# Fitting an antibody Fv to Immunity protein 53

Immunity protein 53 from Bacillales poses a mixed chemical problem: its binding site sets aromatic and aliphatic side chains among acidic ones. A binder has to cover the greasy surfaces without stripping water from charged groups and leaving them unpartnered. All structures and binding effects described here are computed, not measured, and may be mistaken.

Target: MRKYVKLEVPEVNIHPLRITEGWKVNYNNFFEIDPRNLEPDDDCWFMFTESLLQLYHEKSSITLDLGWNLDISPDGNYLVWIIKNMDWENPIHEFTSDNYKKVIEYIEFHLKQITFTW

Starting Fv: VH: EVQLVQSGAEVKKPGESLKISCKGSGYKFLFFNVGWVRQMPGKGLEWMGDIRPLSGFATYSEKFKVQVTISADKSISTAYLQWSSLKASDTAMYYCARYPLKKSEDDEIQQTYWGQGTLVTVSS VL: DIVMTQTPLSLSVTPGQPASISCRSSQSVLSKPGKLYLHWYLQKPGQSPQLLIYKASNRASGVPDRFSGSGSGTDFTLKISRVEAEDVGVYYCSQEFNLPYTFGQGTKVEIK

Modelled complex:
């Protein structure tokens, strides 16, 4: 039997990050959705992919990268990498958490720190 | 059964505007990036940019950033590529593609699907 | 931009013989944790591109096992163990690791 595909998605917004001066947004698909509030079969898990947010600070050549490490899986975590000079093999900072608020705090702390350092 | 159906071939004159479309079906349209790829006559493939339909966030290759606009209409599962003023050098085949999500045991989710292409001819 | 360089650009092969196409990226297309965003596409005459190999070595659905991909870092290879008439077309490697996404120049495969 063929299923009808109807695109019913809850109204969701991009998280309003406090991005400090000097940062360019390469892409932003980081929505205001807490994974701890989602049931395992929720369609919103499609919003949890390895490419959620990427910011580039040109002055320092630092990239801040946020993703979900197991695409669409409730068993995954946010992964934040901070890398310099595109050296993805040797991140200068790495943070893993399923806690939406802790991830925001971590990101915003480093955005400010890098802006004020460079 | 993922399908991307593009609008039909276009014949235009320099200076005219154009908006071509890519309608997705058979998958959760809002959650997958849709990209646009140019192929000039006898040439290879060039990625132009993409859009995440849910967020509306479009990214562009620097080469195309000021030449085209990429957009989507969530209500009809359709992505668009648009020119405000065509040039003869815009003559090409234009493909849309749905990019994969990477971690799933569902083969469909991990694959790239392509539209049939839209031939755009711009001549005096 | 990451430049993808394919060799050869053209290949004429006797049916049933192997073929090999090389793709070299100007920068590593490896992200941590160890994911390779290097893909191979085939564009048959008059058709849209189709995915053959994703993440360097995984065959897409419906792709025969005579196609295989390998490589790491900056050097990647597509192999066809026995070329058949239906394999003619232009083969492209593509990196989808870093924006902008880029393609190799293409390798035209023909039967002699």
């Amino acid at each position: 039997m063929r299923k009808y595909v109807k695109l019913e998605v809850p109204e969701v917004n991009i998280h309003p990050l406090r991005i400090t001066e000097g940062w360019k947004v390469n892409y932003n698909n980081f929505f205001e959705i807490d994974p701890r509030n989602l049931e395992p079969d929720d369609d919103c898990w499609f919003m949890f992919t390895e490419s959620l947010l990427q910011l580039y600070h040109e002055k320092s050549s630092i990239t801040l990268d946020l993703g979900w490490n197991l695409d669409i899986s409730p068993d995954g975590n946010y992964l934040v990498w901070i890398i310099k000079n595109m050296d993805w093999e040797n991140p200068i900072h790495e943070f893993t958490s399923d806690n939406y608020k802790k991830v925001i705090e971590y990101i915003e702390f480093h955005l400010k720190q890098i802006t004020f350092t460079w | 059964e993922v399908q991307l159906v593009q609008s039909g071939a276009e014949v235009k004159k320099p200076g005219e505007s154009l908006k071509i479309s890519c309608k997705g079906s058979g998958y959760k349209f809002l959650f997958f990036n849709v990209g646009w790829v140019r192929q000039m006559p006898g040439k290879g493939l060039e990625w132009m940019g993409d859009i995440r339909p849910l967020s509306g966030f479009a990214t562009y290759s620097e080469k195309f950033k000021v030449q085209v606009t990429i957009s989507a209409d969530k209500s009809i599962s359709t992505a668009y590529l648009q020119w405000s003023s065509l040039k003869a050098s815009d003559t090409a085949m234009y493909y849309c593609a749905r990019y994969p999500l990477k971690k799933s045991e569902d083969d469909e989710i991990q694959q790239t699907y392509w539209g049939q292409g839209t031939l755009v001819t711009v001549s005096s | 931009d990451i430049v993808m360089t394919q060799t050869p650009l053209s290949l004429s092969v006797t049916p049933g013989q192997p073929a090999s196409i090389s793709c070299r990226s100007s920068q590593s297309v490896l992200s941590k944790p160890g994911k390779l965003y290097l893909h191979w596409y085939l564009q048959k005459p008059g058709q849209s591109p189709q995915l053959l190999i994703y993440k360097a070595s995984n065959r897409a659905s419906g792709v025969p096992d005579r196609f295989s991909g390998s490589g790491s870092g900056t050097d990647f290879t597509l192999k066809i163990s026995r070329v058949e008439a239906e394999d003619v077309g232009v083969y492209y490697c593509s990196q989808e690791f870093n924006l902008p996404y880029t393609f190799g120049q293409g390798t035209k495969v023909e039967i002699k």

HC and LC mark the binder's heavy and light chains, each numbered sequentially rather than by an antibody scheme. Every step makes a swap in the template, the best design so far, and is judged against it.

## The acidic loops and the helical patch

LC K35N, in CDR-L1, is a predicted loss. In the template, LC Lys35 forms a salt bridge with Glu50 in a target loop. Asparagine is shorter and uncharged, so losing that attraction is a plausible cause, but the variant cannot be placed reliably enough to check. The lysine stays.

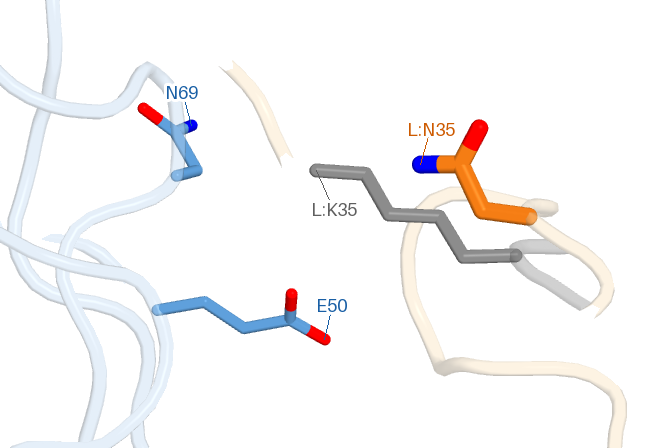
LC K35N near target Glu50 and Asn69, with the old side chain gray, the new one orange and target residues blue. Dashes in these pictures mark polar contacts in a single prediction; only those that persist from model to model count as bonds in the text.

HC F31L, in CDR-H1, is strongly disfavored by the calculation. HC Phe31 rests against the target's helical residues Phe46 and Met47, whereas the leucine variant finds no dependable binding arrangement. Leucine is still hydrophobic, which suggests that this patch needs the breadth of a flat ring. Phenylalanine is kept.

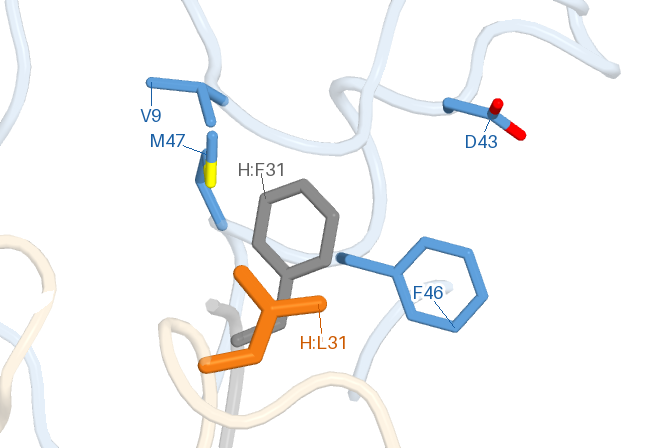
HC F31L with target Val9, Asp43, Phe46 and Met47.

With HC K103N, in CDR-H3, the modelled interface improves. The lysine lies against target Leu70 and Asp71, with a backbone hydrogen bond to the latter. Asparagine gives up Leu70, keeps the Asp71 contacts and adds a hydrogen bond to target Glu50. A well-placed amide seems worth more here than a positive charge that forms no salt bridge. This variant becomes the template.

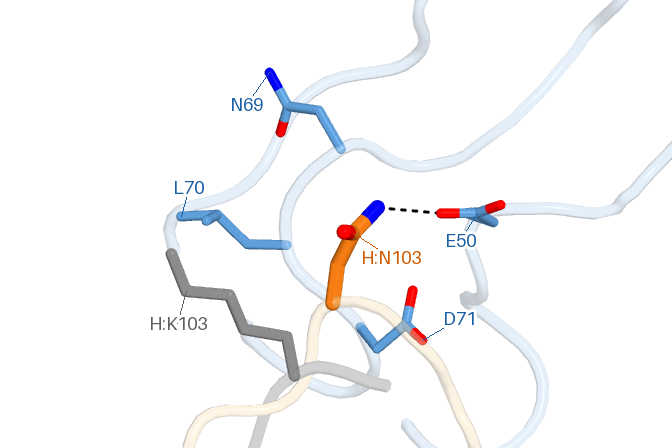
HC K103N among target Glu50, Asn69, Leu70 and Asp71.

HC R52E, in CDR-H2, makes the Fv far less likely to bind, by the model. HC Arg52 touches target Asn29 and hydrogen-bonds to the backbone of target Phe46. The variant's contacts are uncertain, but glutamate cannot donate such a bond, and its charge probably suits this acidic site poorly. The swap is dropped.

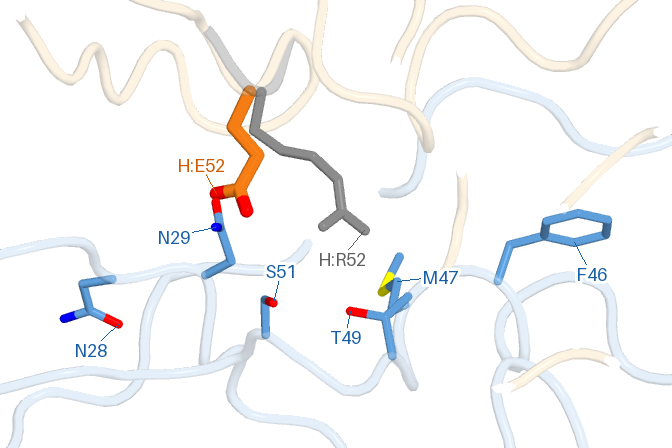
HC R52E, laid onto the earlier design's pose, near target Asn29, Phe46 and Met47.

## Light-chain contacts at Trp88 and Glu50 of the target

LC N98L, in CDR-L3, leaves the prediction about level. The asparagine only grazes target Met86 and Trp88, while leucine settles against the tryptophan. That pairing is chemically reasonable, yet it brings no clear benefit at this step, and the template keeps asparagine.

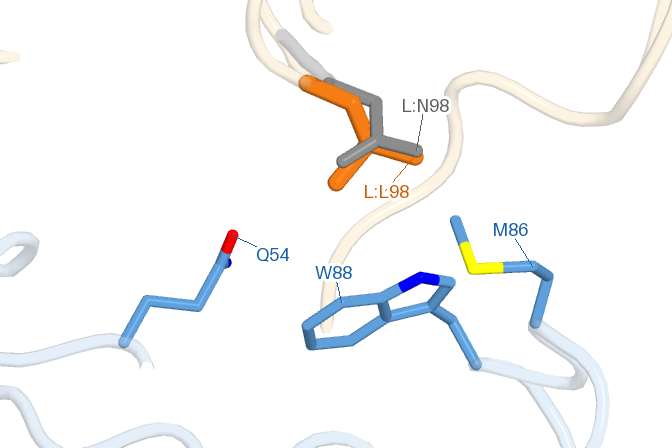
LC N98L beside target Met86 and Trp88.

The modelled interface deteriorates with LC Y37H, in CDR-L1. LC Tyr37 both leans on target Glu50 and hydrogen-bonds to it, whereas histidine hardly reaches it. Histidine can donate hydrogen bonds too, so its shorter reach is the likely trouble. Tyrosine remains.

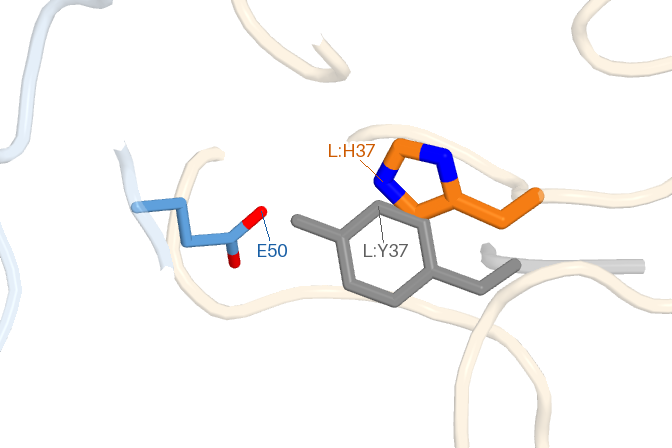
LC Y37H next to target Glu50.

## Heavy-chain loops around target Phe46

HC L101Q, in CDR-H3, is predicted to destabilize the complex. The leucine contacts both Thr49 and Asp71 of the target, and glutamine retains only Thr49. Polar neighbors do not always call for a polar partner: their carbon atoms also offer packing surface, which leucine appears to use better. The template is unchanged.

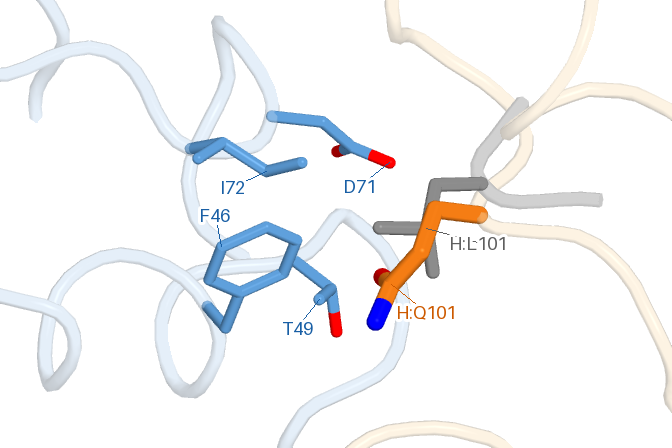
HC L101Q with target Phe46, Thr49, Asp71 and Ile72.

HC K28Y, in CDR-H1, brings a large predicted loss and is discarded. In this template HC Lys28 lies against target Tyr4 and Phe46, and in the starting design it also pairs with target Asp43. The tyrosine variant yields no trustworthy placement, so the missing charge and the added bulk both remain possible causes.

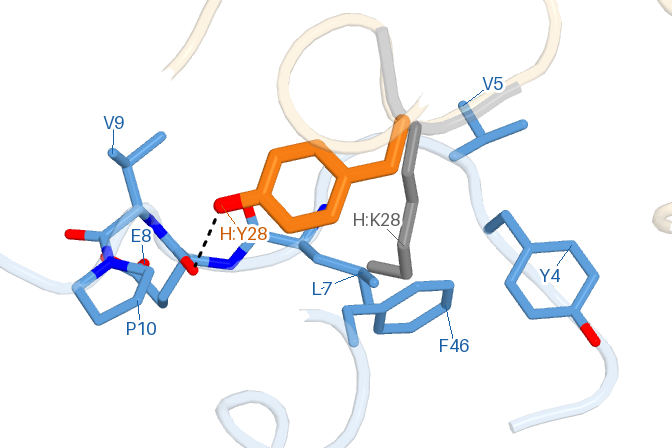
HC K28Y near target Tyr4, Leu7, Val9 and Phe46.

The calculation favors HC R52Y, in CDR-H2. Tyrosine keeps the contact with target Asn29 and trades arginine's hydrogen bond to the target Phe46 backbone for packing against target Phe31. Read alongside the glutamate result, this suggests that the position can do without positive charge when a neutral ring supplies packing instead. HC Tyr52 joins HC Asn103 in the template.

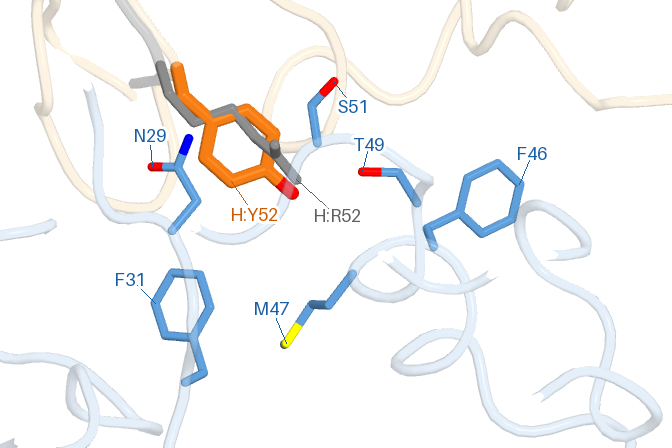
HC R52Y with target Asn29, Phe31, Phe46 and Met47.

## CDR-H3 against target Asp71

HC N103P is predicted to destabilize the complex severely. Asparagine hydrogen-bonds to target Glu50 and has a backbone hydrogen bond to target Asp71, while proline merely brushes Asp71. Proline lacks a backbone NH and restricts loop shape, either of which could explain this. HC Leu101 also loses Asp71. Contacts gained elsewhere, including a salt bridge from LC Lys35 to target Glu50, do not compensate, and asparagine stays.

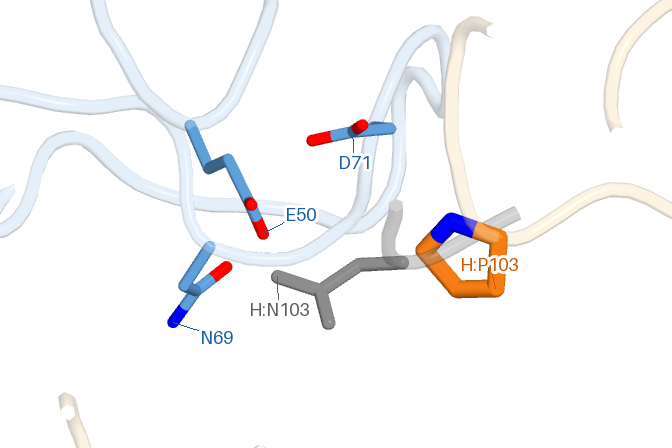
HC N103P beside target Glu50, Asn69 and Asp71.

With HC L101P, the modelled interface deteriorates sharply. Proline keeps leucine's contact with target Asp71 but loses Thr49, and HC Ile109 shifts from target Phe46 to Ile72, hinting at a reshaped loop. Glutamine and proline each preserve only part of leucine's footprint, so spanning both target loops probably matters. Leucine is retained.

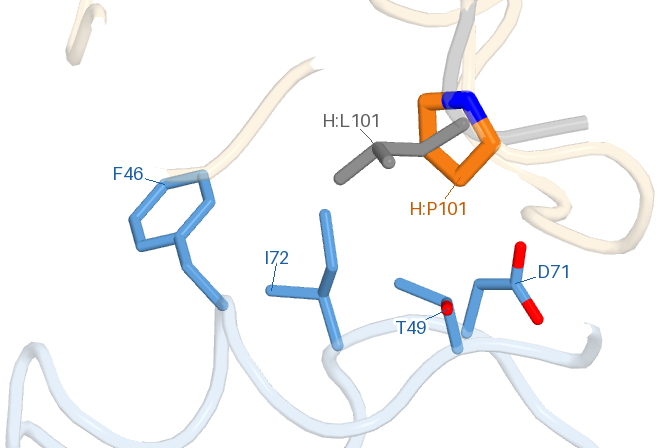
HC L101P among target Phe46, Thr49, Asp71 and Ile72.

The HC N103R variant is less likely to bind, by the model. Arginine preserves the backbone bond to target Asp71 and touches target Glu50, but lacks asparagine's hydrogen bond to that glutamate. Like the original lysine, it forms no salt bridge despite the nearby acids. The short amide apparently fits this spacing better and remains in the template.

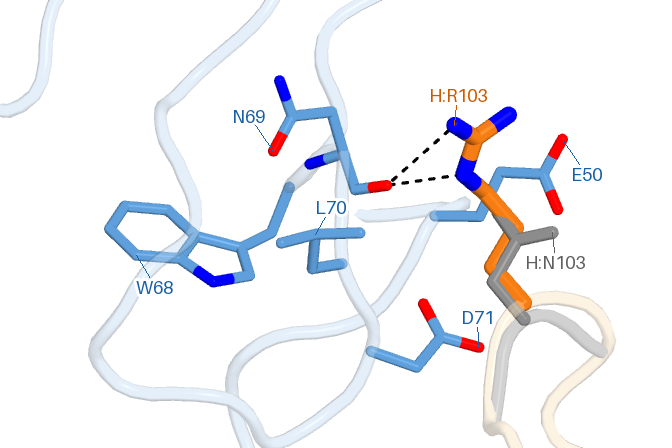
HC N103R with target Glu50, Asn69, Leu70 and Asp71.

## CDR-H2 on the target strand

A large predicted loss follows HC F57I, in CDR-H2. The phenylalanine lies across target strand residues Val25, Asn26 and Tyr27, while isoleucine makes no lasting contact. Other contacts vanish too, including the hydrogen bonds from HC Ser55 to target Asn29 and from LC Ser28 to target Glu89. The ring may therefore help seat the whole Fv, and it stays.

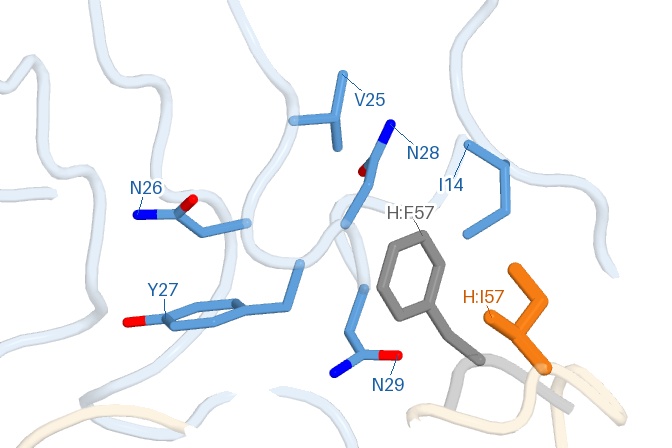
HC F57I near target Val25, Asn26, Tyr27 and Asn29.

## CDR-L1 and CDR-L3 near target Leu79 and Trp88

LC S31F, in CDR-L1, makes no appreciable difference to the prediction. Serine has no consistent target partner, and phenylalanine reaches target Trp88. The contacts do not explain why this aromatic pairing earns nothing, and the swap is not carried forward.

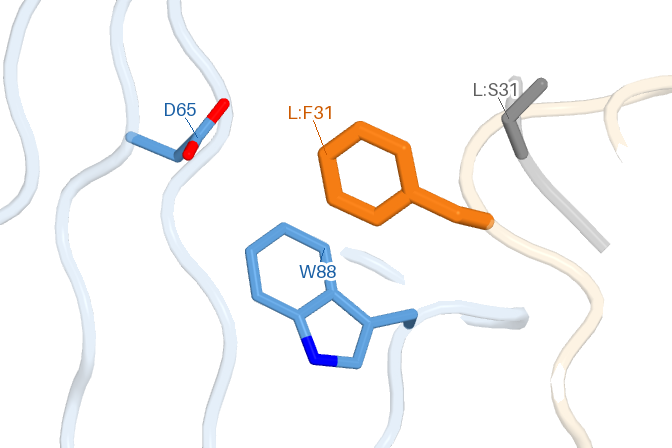
LC S31F with target Asp65 and Trp88.

LC P33Y, also in CDR-L1, is predicted to stabilize the complex. Where proline makes no regular contact, tyrosine fits against target Glu50, Asn69 and Leu79 and hydrogen-bonds to the Glu50 backbone. CDR-H3 adjusts as well: HC Lys102 gains a salt bridge to Glu50, while HC Asn103 loses its bond to that residue and gains a backbone-to-backbone bond with target Asp71. Both the newly covered surface and this exchange of partners may contribute. The template takes the swap.

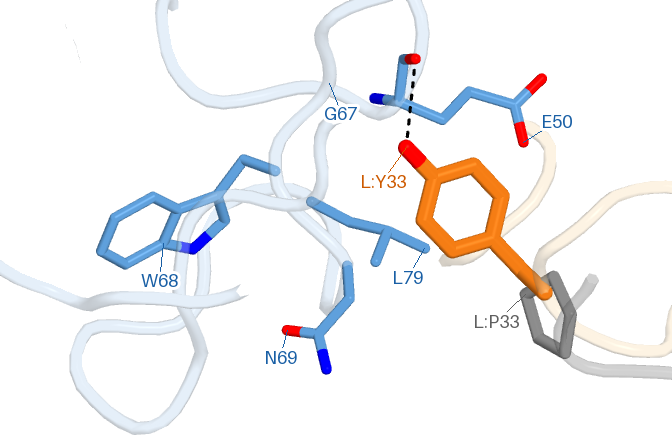
LC P33Y among target Glu50, Gly67, Asn69 and Leu79.

LC N98L, made in this template, is a predicted gain and is kept. Asparagine again only skims target Trp88, while leucine lies against the ring, probably shielding it from water. The same swap is neutral before HC R52Y and LC P33Y are present, so its value seems to depend on the background, although the local contacts do not show why.

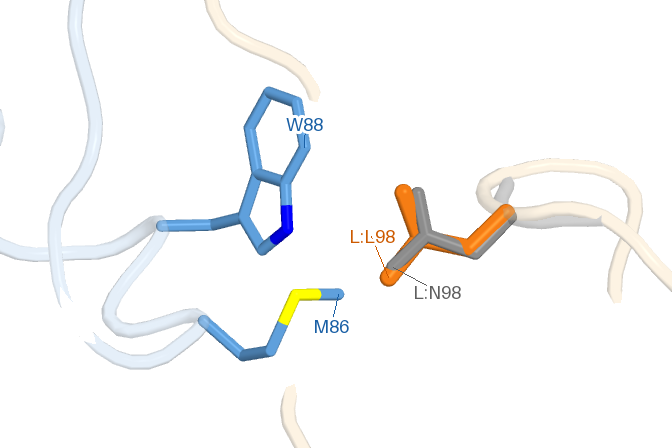
LC N98L next to target Met86 and Trp88.

## The whole interface

The best design overall carries HC R52Y/K103N and LC P33Y/N98L. By the model, it is far more likely to bind than the starting Fv, and its interface is predicted with confidence.

Final Fv: VH: EVQLVQSGAEVKKPGESLKISCKGSGYKFLFFNVGWVRQMPGKGLEWMGDIYPLSGFATYSEKFKVQVTISADKSISTAYLQWSSLKASDTAMYYCARYPLKNSEDDEIQQTYWGQGTLVTVSS VL: DIVMTQTPLSLSVTPGQPASISCRSSQSVLSKYGKLYLHWYLQKPGQSPQLLIYKASNRASGVPDRFSGSGSGTDFTLKISRVEAEDVGVYYCSQEFLLPYTFGQGTKVEIK

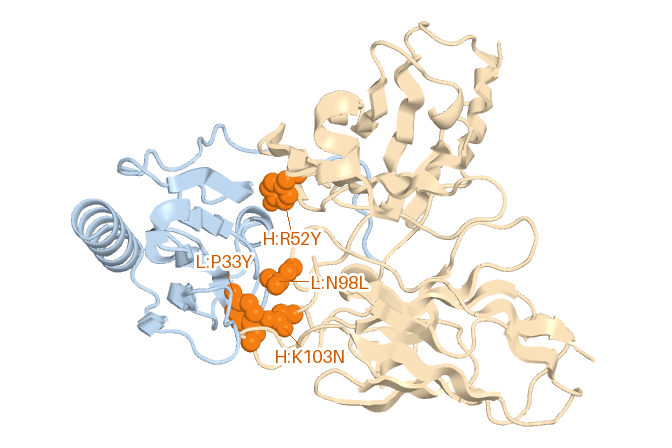
The final complex, with the target pale blue, the binder pale orange and side chains that differ from the start as orange spheres.

On the target's hydrophobic surfaces, the predictions favor broad rings from the heavy chain: HC Phe31 on target Phe46 and Met47, HC Tyr52 on target Asn29 and Phe31, and HC Phe57 along the strand. They also favor lysine at HC 28, near target Asp43 and Phe46. Target Trp88 is covered by LC Phe97 and, in the final background, is better served by leucine than asparagine at LC 98.

Around target Glu50 and Asp71, the predictions reward reach and hydrogen-bond geometry: tyrosines at LC 33 and 37, leucine at HC 101 and a compact asparagine at HC 103, with HC Lys102 supplying a countercharge. Lysine is preferred to asparagine at LC 35 in the starting design, though its salt bridge is absent from the final model.

The calculations disfavor shrinking the contacting rings, an acid at HC 52, glutamine at HC 101, long cations at HC 103, and proline at either of those CDR-H3 positions.